The target was a Rad60/SUMO-like domain-containing protein from Malvaceae.

Target sequence: MTKIKGLSRVKEEDPIVVKVQGQTQANTLNYWMGRNTPLRFLMLDYCERTGAVFEYTRFHVDGLRISSTKTPHDLEMEDGDIIDANSNQSGG

Starting nanobody, numbered sequentially along the chain: QVQLVESGGGSVQAGGSLRLSCAASGVTSGLERMGWFRQAPGKQREFVAAINLITGSTYYADSVKGRFTITRDNAKNTMYLQMDSLKPEDTAVYYCNALPPTRYGVYLPYWGQGTQVTVSS

Predicted structure:
């Protein structure tokens, strides 16, 4: 995945592309975000756009559940890395 | 669903001019920024120019400053790139890009399909 620069005001670091992969292609979104931005903001935006319930949605990188307080820098993520999103749908 | 359509590409001799347009449709919540990127064969896509649609501020890559001008029709979601004093190294596919407003500081970019610009010596 090629780095894309110039539309962000963040000059101290390059933004990265993070792919959030849901259960369908329609729920798979490519985000631009800063390397020091808490992933909570990506998770909230993702849930808002896809209709997922934040409290029932889990996010993983390489099979490990990630905390919403971590940043791409904390997780050593690189451009184009994938976060898997899964929602609990019991009862429904 | 924001859709971006570029137009205005073509072939021109070095020193010539072209004007690219990018029309945005399907915009329900507005756009925060629009811009242009380009990709030459065998190279990575690179930033060319951008305009903040809230403030009107413009930004240019060093390689195009003084030669390219980005503008916007304030009444429409249409952006223009006036390209003057074109050089062979400006040859590329030019892509329009748009960012909707965000509550969370993370962006979901929209891209056009691209328009070819060819500058021959």
């Amino acid at each position: 995945m090629t780095k894309i620069k110039g539309l962000s005001r963040v000059k101290e670091e390059d933004p990265i592309v993070v792919k959030v992969q849901g259960q369908t292609q329609a729920n798979t979104l490519n985000y631009w975000m800063g390397r020091n931005t808490p992933l909570r903001f990506l998770m909230l935006d993702y849930c808002e756009r896809t209709g997922a319930v934040f409290e029932y949605t889990r996010f993983h990188v390489d099979g490990l559940r990630i905390s919403s307080t971590k940043t791409p820098h904390d997780l050593e993520m690189e451009d184009g890395d994938i976060i898997d999103a899964n929602s609990n749908q019991s009862g429904g | 669903q924001v859709q971006l359509v570029e137009s205005g590409g073509g072939s021109v001799q070095a020193g010539g001019s072209l004007r690219l347009s990018c029309a945005a449709s399907g915009v329900t919540s507005g756009l925060e920024r629009m811009g242009w990127f380009r990709q030459a064969p065998g190279k990575q896509r690179e930033f060319v120019a951008a305009i903040n649609l809230i403030t009107g501020s413009t930004y240019y890559a060093d390689s195009v400053k003084g030669r390219f001008t980005i503008t916007r029709d304030n009444a429409k979601n249409t952006m223009y790139l006036q390209m003057d004093s074109l050089k062979p190294e400006d040859t590329a596919v030019y892509y329009c890009n748009a960012l909707p407003p965000t509550r969370y500081g993370v962006y979901l970019p929209y891209w056009g399909q691209g328009t070819q610009v060819t500058v021959s010596s």

All structures and binding changes were computational predictions, not laboratory measurements.

## Variant 1

Pro100→Ala, in CDR3, was predicted to be beneficial and gave the new working design. The proline had only grazed target Arg49, and alanine made no stable contact. Nearby, binder Thr102, Tyr104 and Tyr107 gained packing against target Asp45, Glu48 and Trp32, respectively, although some other contacts were lost. Removing the rigid proline may have let the loop settle differently.

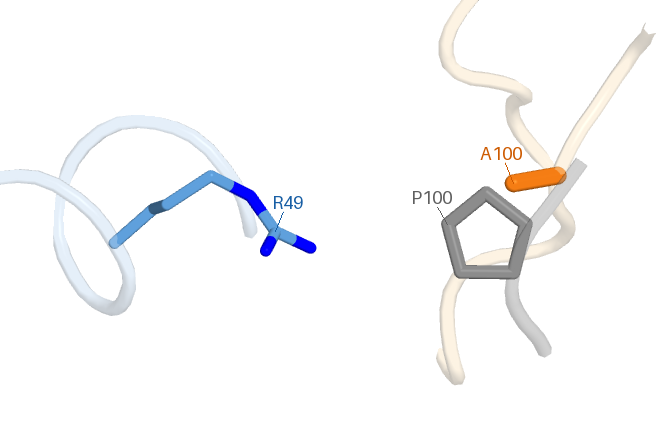
Pro100→Ala beside target Arg49, with the old side chain in gray, the new one in orange and the target in blue. Throughout, dashed lines are the polar contacts of just the one model drawn; the discussion ignores those that don't recur across predictions.

## Variant 2

Arg33→Gln, in CDR1, underperformed the working design in silico. Arginine had formed a salt bridge with target Glu12. Glutamine instead hydrogen-bonded to the backbone of target Leu7 and lay against Leu7 and Val10, while binder Pro109 lost contact with target Asn30 and Tyr31. The new neutral contacts apparently did not make up for these losses.

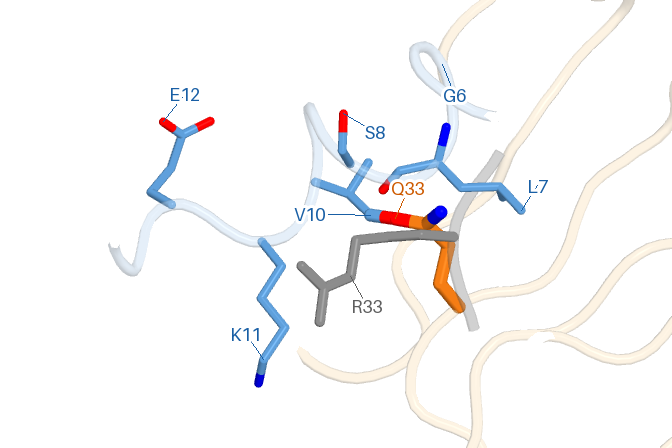
Arg33→Gln with target Leu7, Val10 and Glu12.

## Variant 3

Leu108→Phe, in CDR3, was predicted to be strongly deleterious. Leucine had rested against target Tyr31 and Arg49, whereas the variant could not be placed reliably on the target. The site may be too tight for a rigid aromatic ring.

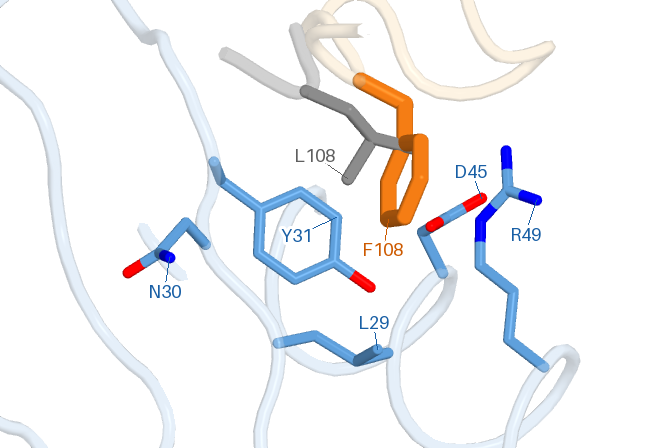
Leu108→Phe near target Leu29, Tyr31 and Arg49.

## Variant 4

The CDR3 pair Asn97→Gln/Tyr104→Leu underperformed by a wide margin in silico. Tyr104 had covered target helix residues Phe41, Leu44, Asp45 and Glu48 and hydrogen-bonded to Glu48. Leucine only brushed target Thr37 and Phe41, and the binder shifted. Gln97 made fuller contact with target Trp32 than asparagine had, so the lost helix contacts were the likelier cause, though neither replacement was tested alone.

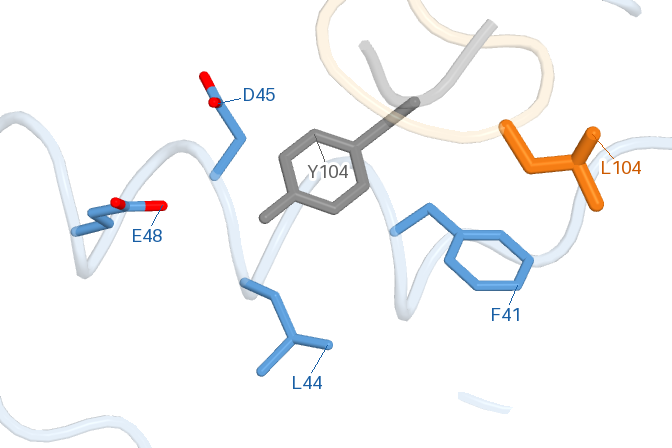
Tyr104→Leu with target Phe41, Leu44, Asp45 and Glu48.

## Variant 5

Tyr104→Pro was predicted to be deleterious. Of the tyrosine's target partners, proline retained only Phe41. The binder moved, its Thr102 forming a hydrogen bond to target Asp45 and its Arg103 meeting target Phe41 and Leu44. These neighbors may have partly compensated for the missing ring and hydroxyl.

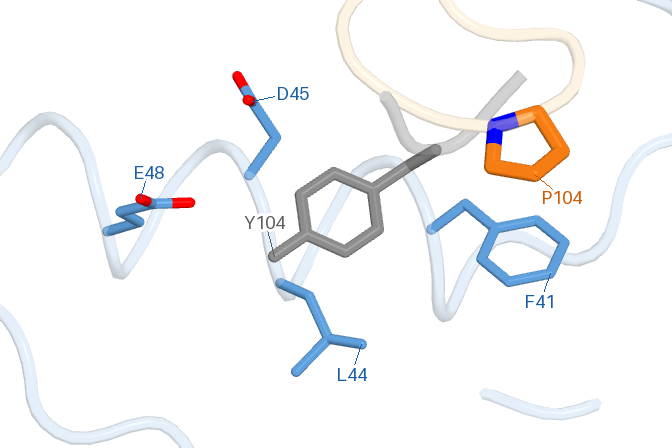
Tyr104→Pro facing target Phe41, Leu44, Asp45 and Glu48.

## Variant 6

Arg33→Glu/Leu108→Gly greatly underperformed in silico, and no dependable complex emerged. The charge reversal could have turned attraction to target Glu12 into repulsion, while glycine removed the side chain that had contacted target Tyr31 and Arg49. The two effects could not be separated.

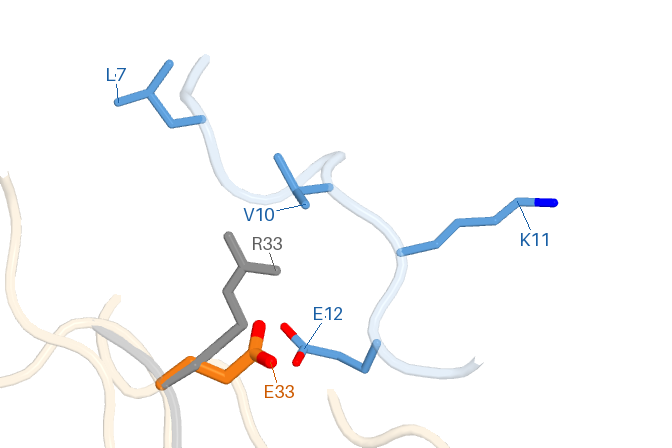
Arg33→Glu overlaid on the earlier design's pose, near target Leu7, Val10, Lys11 and Glu12.

## Variant 7

Arg103→Tyr/Tyr104→Phe, in CDR3, was predicted to be highly deleterious, leaving the binding mode uncertain. Both original residues had engaged target Glu48, arginine through a salt bridge and tyrosine through a hydrogen bond. The pair removed the charge at 103 and the hydroxyl at 104, suggesting that aromatic rings alone did not satisfy this acidic part of the helix.

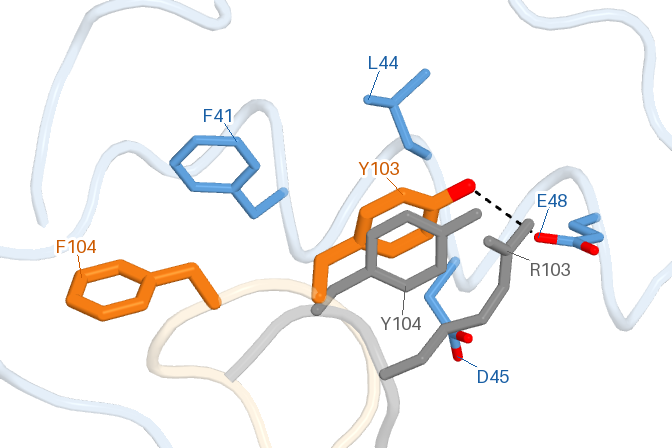
Arg103→Tyr/Tyr104→Phe with target Phe41, Leu44, Asp45 and Glu48.

## Variant 8

Tyr59→Phe/Tyr104→Leu markedly underperformed in silico and had no well-defined placement. Binder Tyr59, in CDR2, had made only glancing contact with target Glu12, whereas Tyr104 had sat squarely on the target helix. As in variant 4, losing Tyr104 was the more plausible cause, although its effect was not isolated.

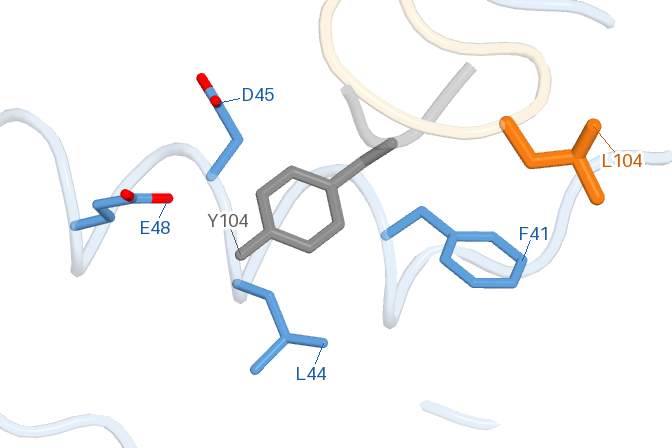
Tyr104→Leu beside target Phe41, Leu44, Asp45 and Glu48.

## Variant 9

Leu99→Pro/Tyr107→Leu was predicted to be strongly deleterious, with no reliable bound structure. Both original CDR3 residues had packed against Trp32 on a target strand, and Tyr107 had also formed a backbone hydrogen bond with it. Proline may have distorted the loop, and leucine may have been a poor substitute for the ring.

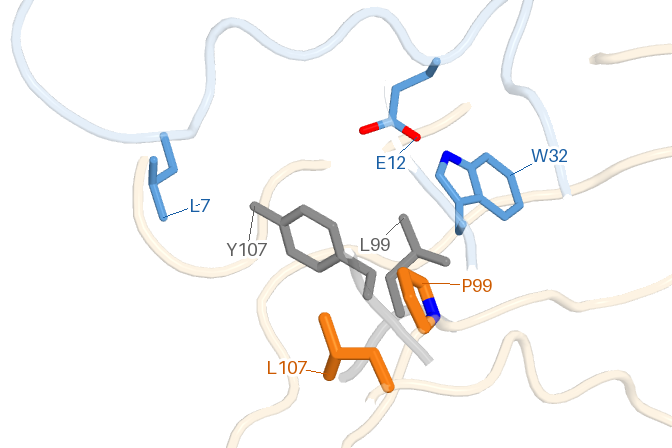
Leu99→Pro/Tyr107→Leu superimposed on the earlier design's pose, with target Leu7, Glu12 and Trp32.

## Variant 10

Asn52→Asp/Val106→Ile outperformed the working design in silico, and both replacements were carried forward. In CDR2, Asn52 had lacked a stable partner, but aspartate formed a salt bridge with target Arg9. In CDR3, isoleucine kept valine's contacts with target Tyr31, Met33, Phe41 and Leu42, and its extra carbon may have filled this hydrophobic site more fully.

Elsewhere, binder Arg33 gained a hydrogen bond to the backbone of target Lys5 and contact with Gly6, while framework Phe37 reached target Thr2. Either replacement, or both, could have produced the gain.

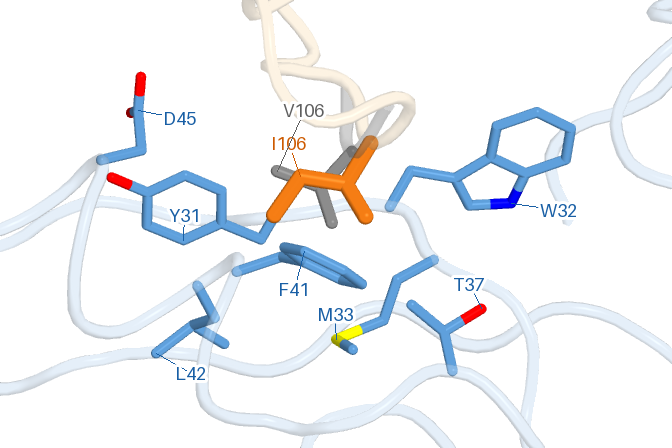
Val106→Ile among target Tyr31, Met33, Phe41 and Leu42.

## Variant 11

Thr102→Asp/Ile106→Tyr was predicted to be severely deleterious, and the complex could not be modelled with confidence. Thr102 had lain against target Asp45, so aspartate there risked repulsion between like charges. Tyrosine may also have been too large for the hydrophobic site that Ile106 occupied between the target's strand and helix.

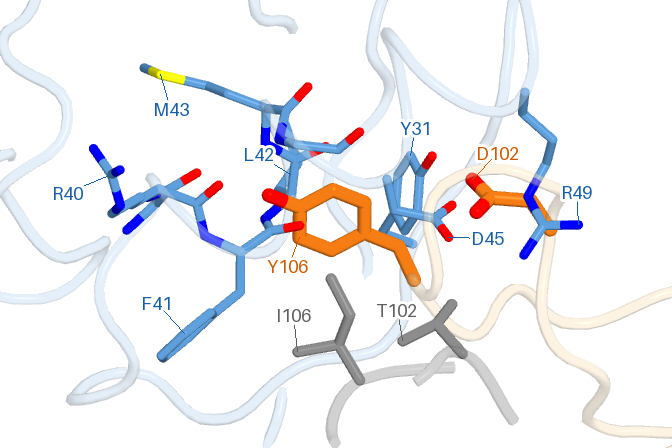
Thr102→Asp/Ile106→Tyr laid onto the earlier design's pose, with target Tyr31, Phe41, Leu42 and Asp45.

## Variant 12

Arg33→Lys/Thr102→Tyr substantially underperformed in silico and gave no trustworthy pose. Arg33 had hydrogen-bonded to the backbone of target Lys5 and lain along Gly6 and Leu7. Lysine kept the charge but lacked arginine's reach and flat guanidinium group, while tyrosine may have crowded target Asp45. Either could have been responsible.

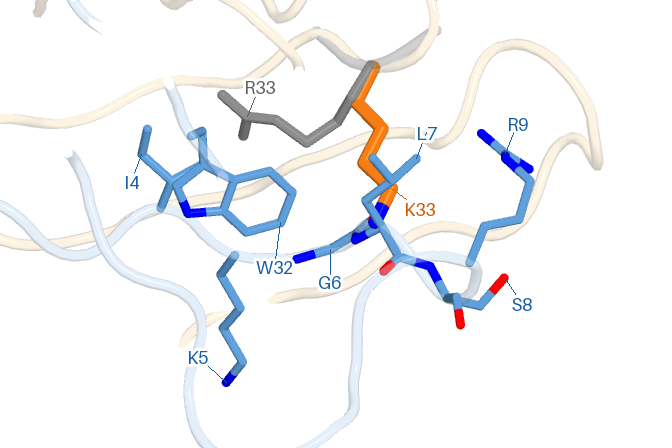
Arg33→Lys overlaid on the earlier design's pose, beside target Lys5, Gly6 and Leu7.

## Variant 13

Tyr107→Leu alone was predicted to be strongly deleterious, and the binder's position became uncertain. In the working design, the tyrosine contacted target Leu7, Val10 and Trp32 while its backbone paired with that of Trp32. Hydrophobicity alone seemed insufficient, perhaps because leucine could not span the target's loop and strand.

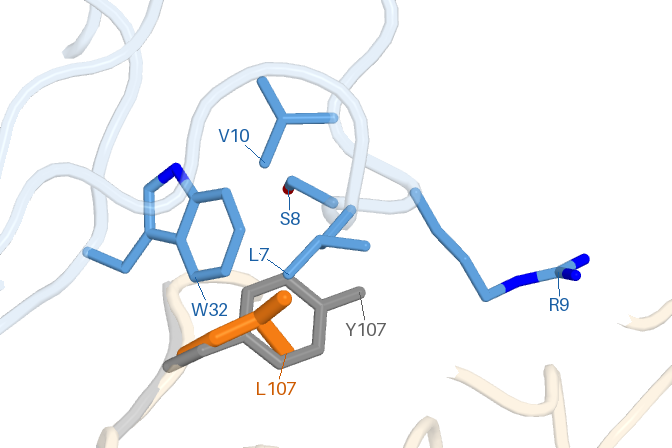
Tyr107→Leu with target Leu7, Val10 and Trp32.

## Variant 14

Leu99→Phe/Tyr107→Ile underperformed heavily in silico, yielding no convincing complex. Leu99 had fitted against target Ile4, Leu7 and Trp32, sharing the latter two with binder Tyr107. A new ring at 99 did not offset the one removed at 107 and may itself have crowded this cluster.

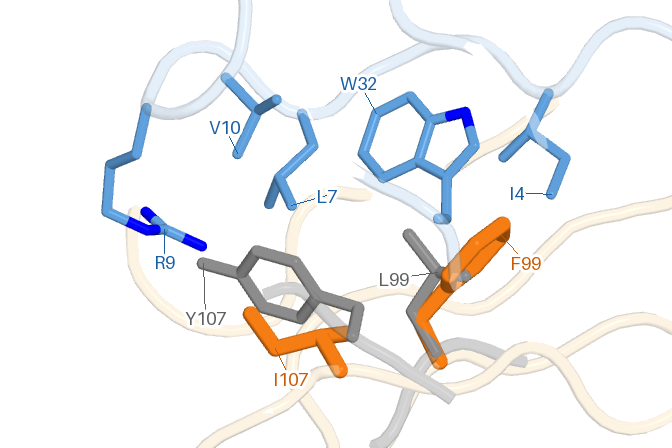
Leu99→Phe/Tyr107→Ile superimposed on the earlier design's pose, with target Ile4, Leu7, Val10 and Trp32.

## Variant 15

Glu32→Arg, in CDR1, was predicted to be highly deleterious. Glutamate had formed a salt bridge with target Arg9, whereas arginine found no lasting partner. Binder Arg33 also lost its contacts with target Lys5 and Gly6, and framework Arg45 its packing against target Thr2. A positive charge near Arg9 probably unsettled the fit to this basic target loop.

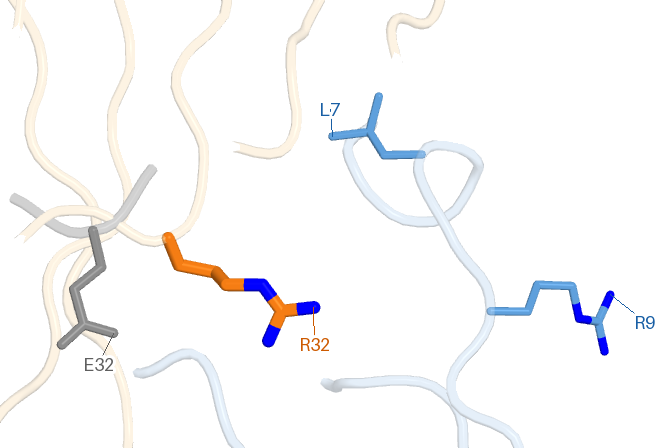
Glu32→Arg near target Leu7 and Arg9.

## Variant 16

Gly30→Ser, also in CDR1, greatly underperformed in silico. Neither residue contacted the target consistently, so direct contacts did not explain the result. Binder Arg33 lost its hold on target Lys5 and Gly6, and framework Phe47 its contact with Lys5. Glycine may have allowed a loop conformation that serine disfavored.

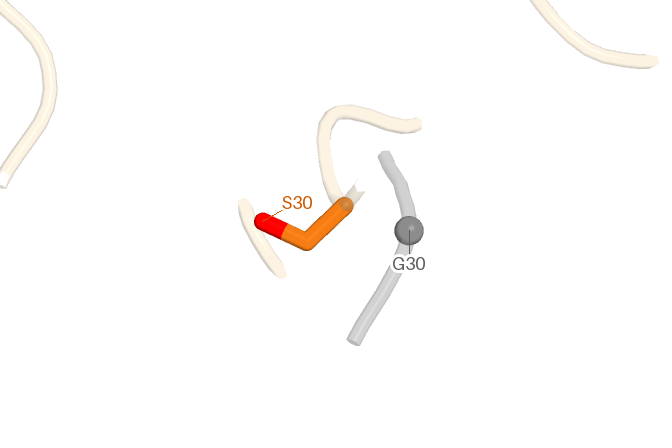
Gly30→Ser, with no target residue close enough to be drawn.

## Variant 17

Tyr107→Lys was predicted to be severely deleterious. Lysine preserved the backbone hydrogen bond and packing with target Trp32 but lost target Leu7 and Val10. Binder Asp52 and Ile54 also parted from target Arg9, although framework Phe37 gained contact with target Ile4. Backbone pairing thus appeared insufficient without a side chain that also held the target loop.

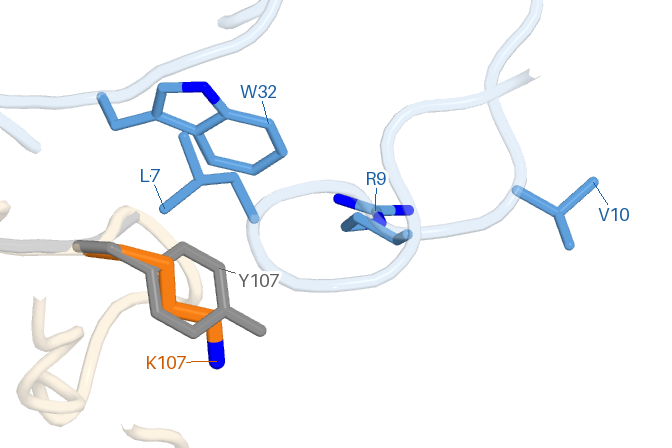
Tyr107→Lys with target Leu7, Arg9, Val10 and Trp32.

## Variant 18

Tyr107→Gly underperformed by a large margin in silico and could not be positioned reliably. Glycine offered no side chain to target Leu7, Val10 or Trp32, and its flexibility may have loosened the backbone pairing. This agreed with the other replacements at 107, all of which removed the ring.

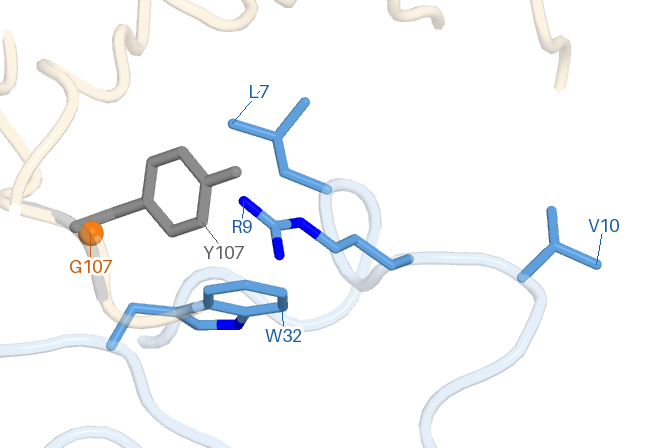
Tyr107→Gly beside target Leu7, Arg9, Val10 and Trp32.

## Variant 19

Ile54→Val/Pro109→Leu was predicted to be beneficial, and both replacements were retained. In CDR2, valine kept isoleucine's contact with target Arg9. In CDR3, Pro109 had touched target Ile4, Asn30 and Tyr31. Leucine kept the first two, exchanged Tyr31 for Val17 and added a backbone hydrogen bond with Asn30, while some binder contacts with target Thr2, Lys5 and Gly6 were lost.

Unlike proline, leucine has a backbone NH, which may have extended the pairing with the target strand. A contribution from Val54 could not be excluded.

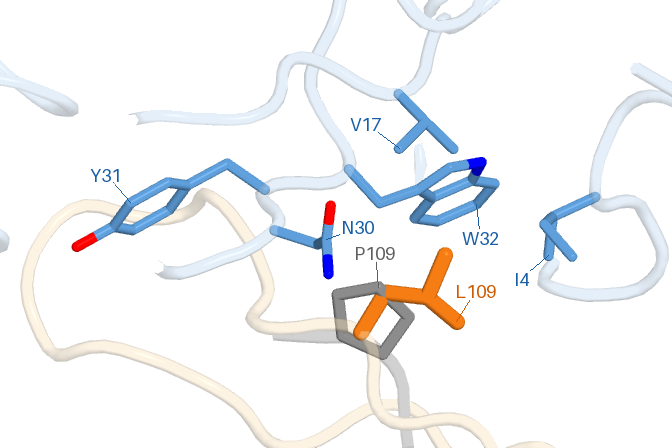
Pro109→Leu with target Ile4, Val17, Asn30 and Tyr31.

## Final design

Variant 19 was the best design overall and far outperformed the starting nanobody in silico. It carried Asn52→Asp/Ile54→Val/Pro100→Ala/Val106→Ile/Pro109→Leu.

Final sequence: QVQLVESGGGSVQAGGSLRLSCAASGVTSGLERMGWFRQAPGKQREFVAAIDLVTGSTYYADSVKGRFTITRDNAKNTMYLQMDSLKPEDTAVYYCNALAPTRYGIYLLYWGQGTQVTVSS

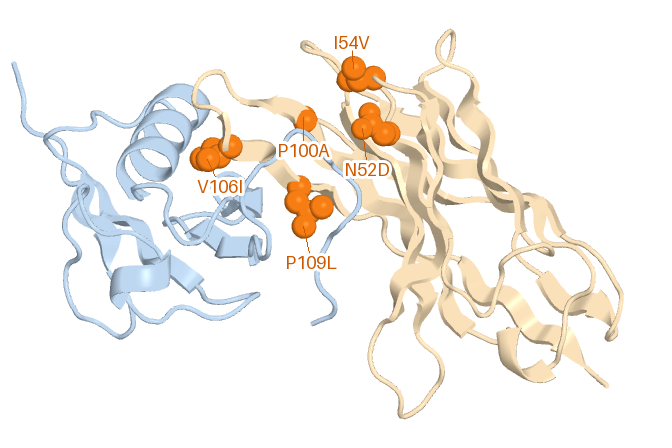
The final complex, with the target in pale blue, the binder in pale orange and side chains that differ from the start as orange spheres.

## What the predictions favored

The predictions favored a CDR3 that engaged the target's strand and helix together. Along the strand, binder Tyr107 and Leu109 made backbone hydrogen bonds with target Trp32 and Asn30, respectively. Tyrosine, which also reached target Leu7 and Val10, was preferred at 107 over every alternative tried. Medium-sized aliphatic side chains suited binder positions 99, 106, 108 and 109, and alanine was preferred to proline at 100. On the helix, the favored arrangement placed binder Tyr104 over target Phe41 and Leu44, a small neutral Thr102 beside target Asp45, and both Arg103 and Tyr104 in polar contact with target Glu48.

At the target's basic N-terminal loop, the best design offered acidic residues at 32 and 52 to target Arg9 and arginine at 33 to the target backbone, with glycine kept at 30.

Single replacements argued against removing the binder's tyrosine at 104 or 107, and against serine at 30, arginine at 32, glutamine at 33 or phenylalanine at 108. The predictions also disfavored aromatic residues at 99, 102, 103 or 106, proline at 99 and an acid at 102, but less certainly, because these were tested only in pairs.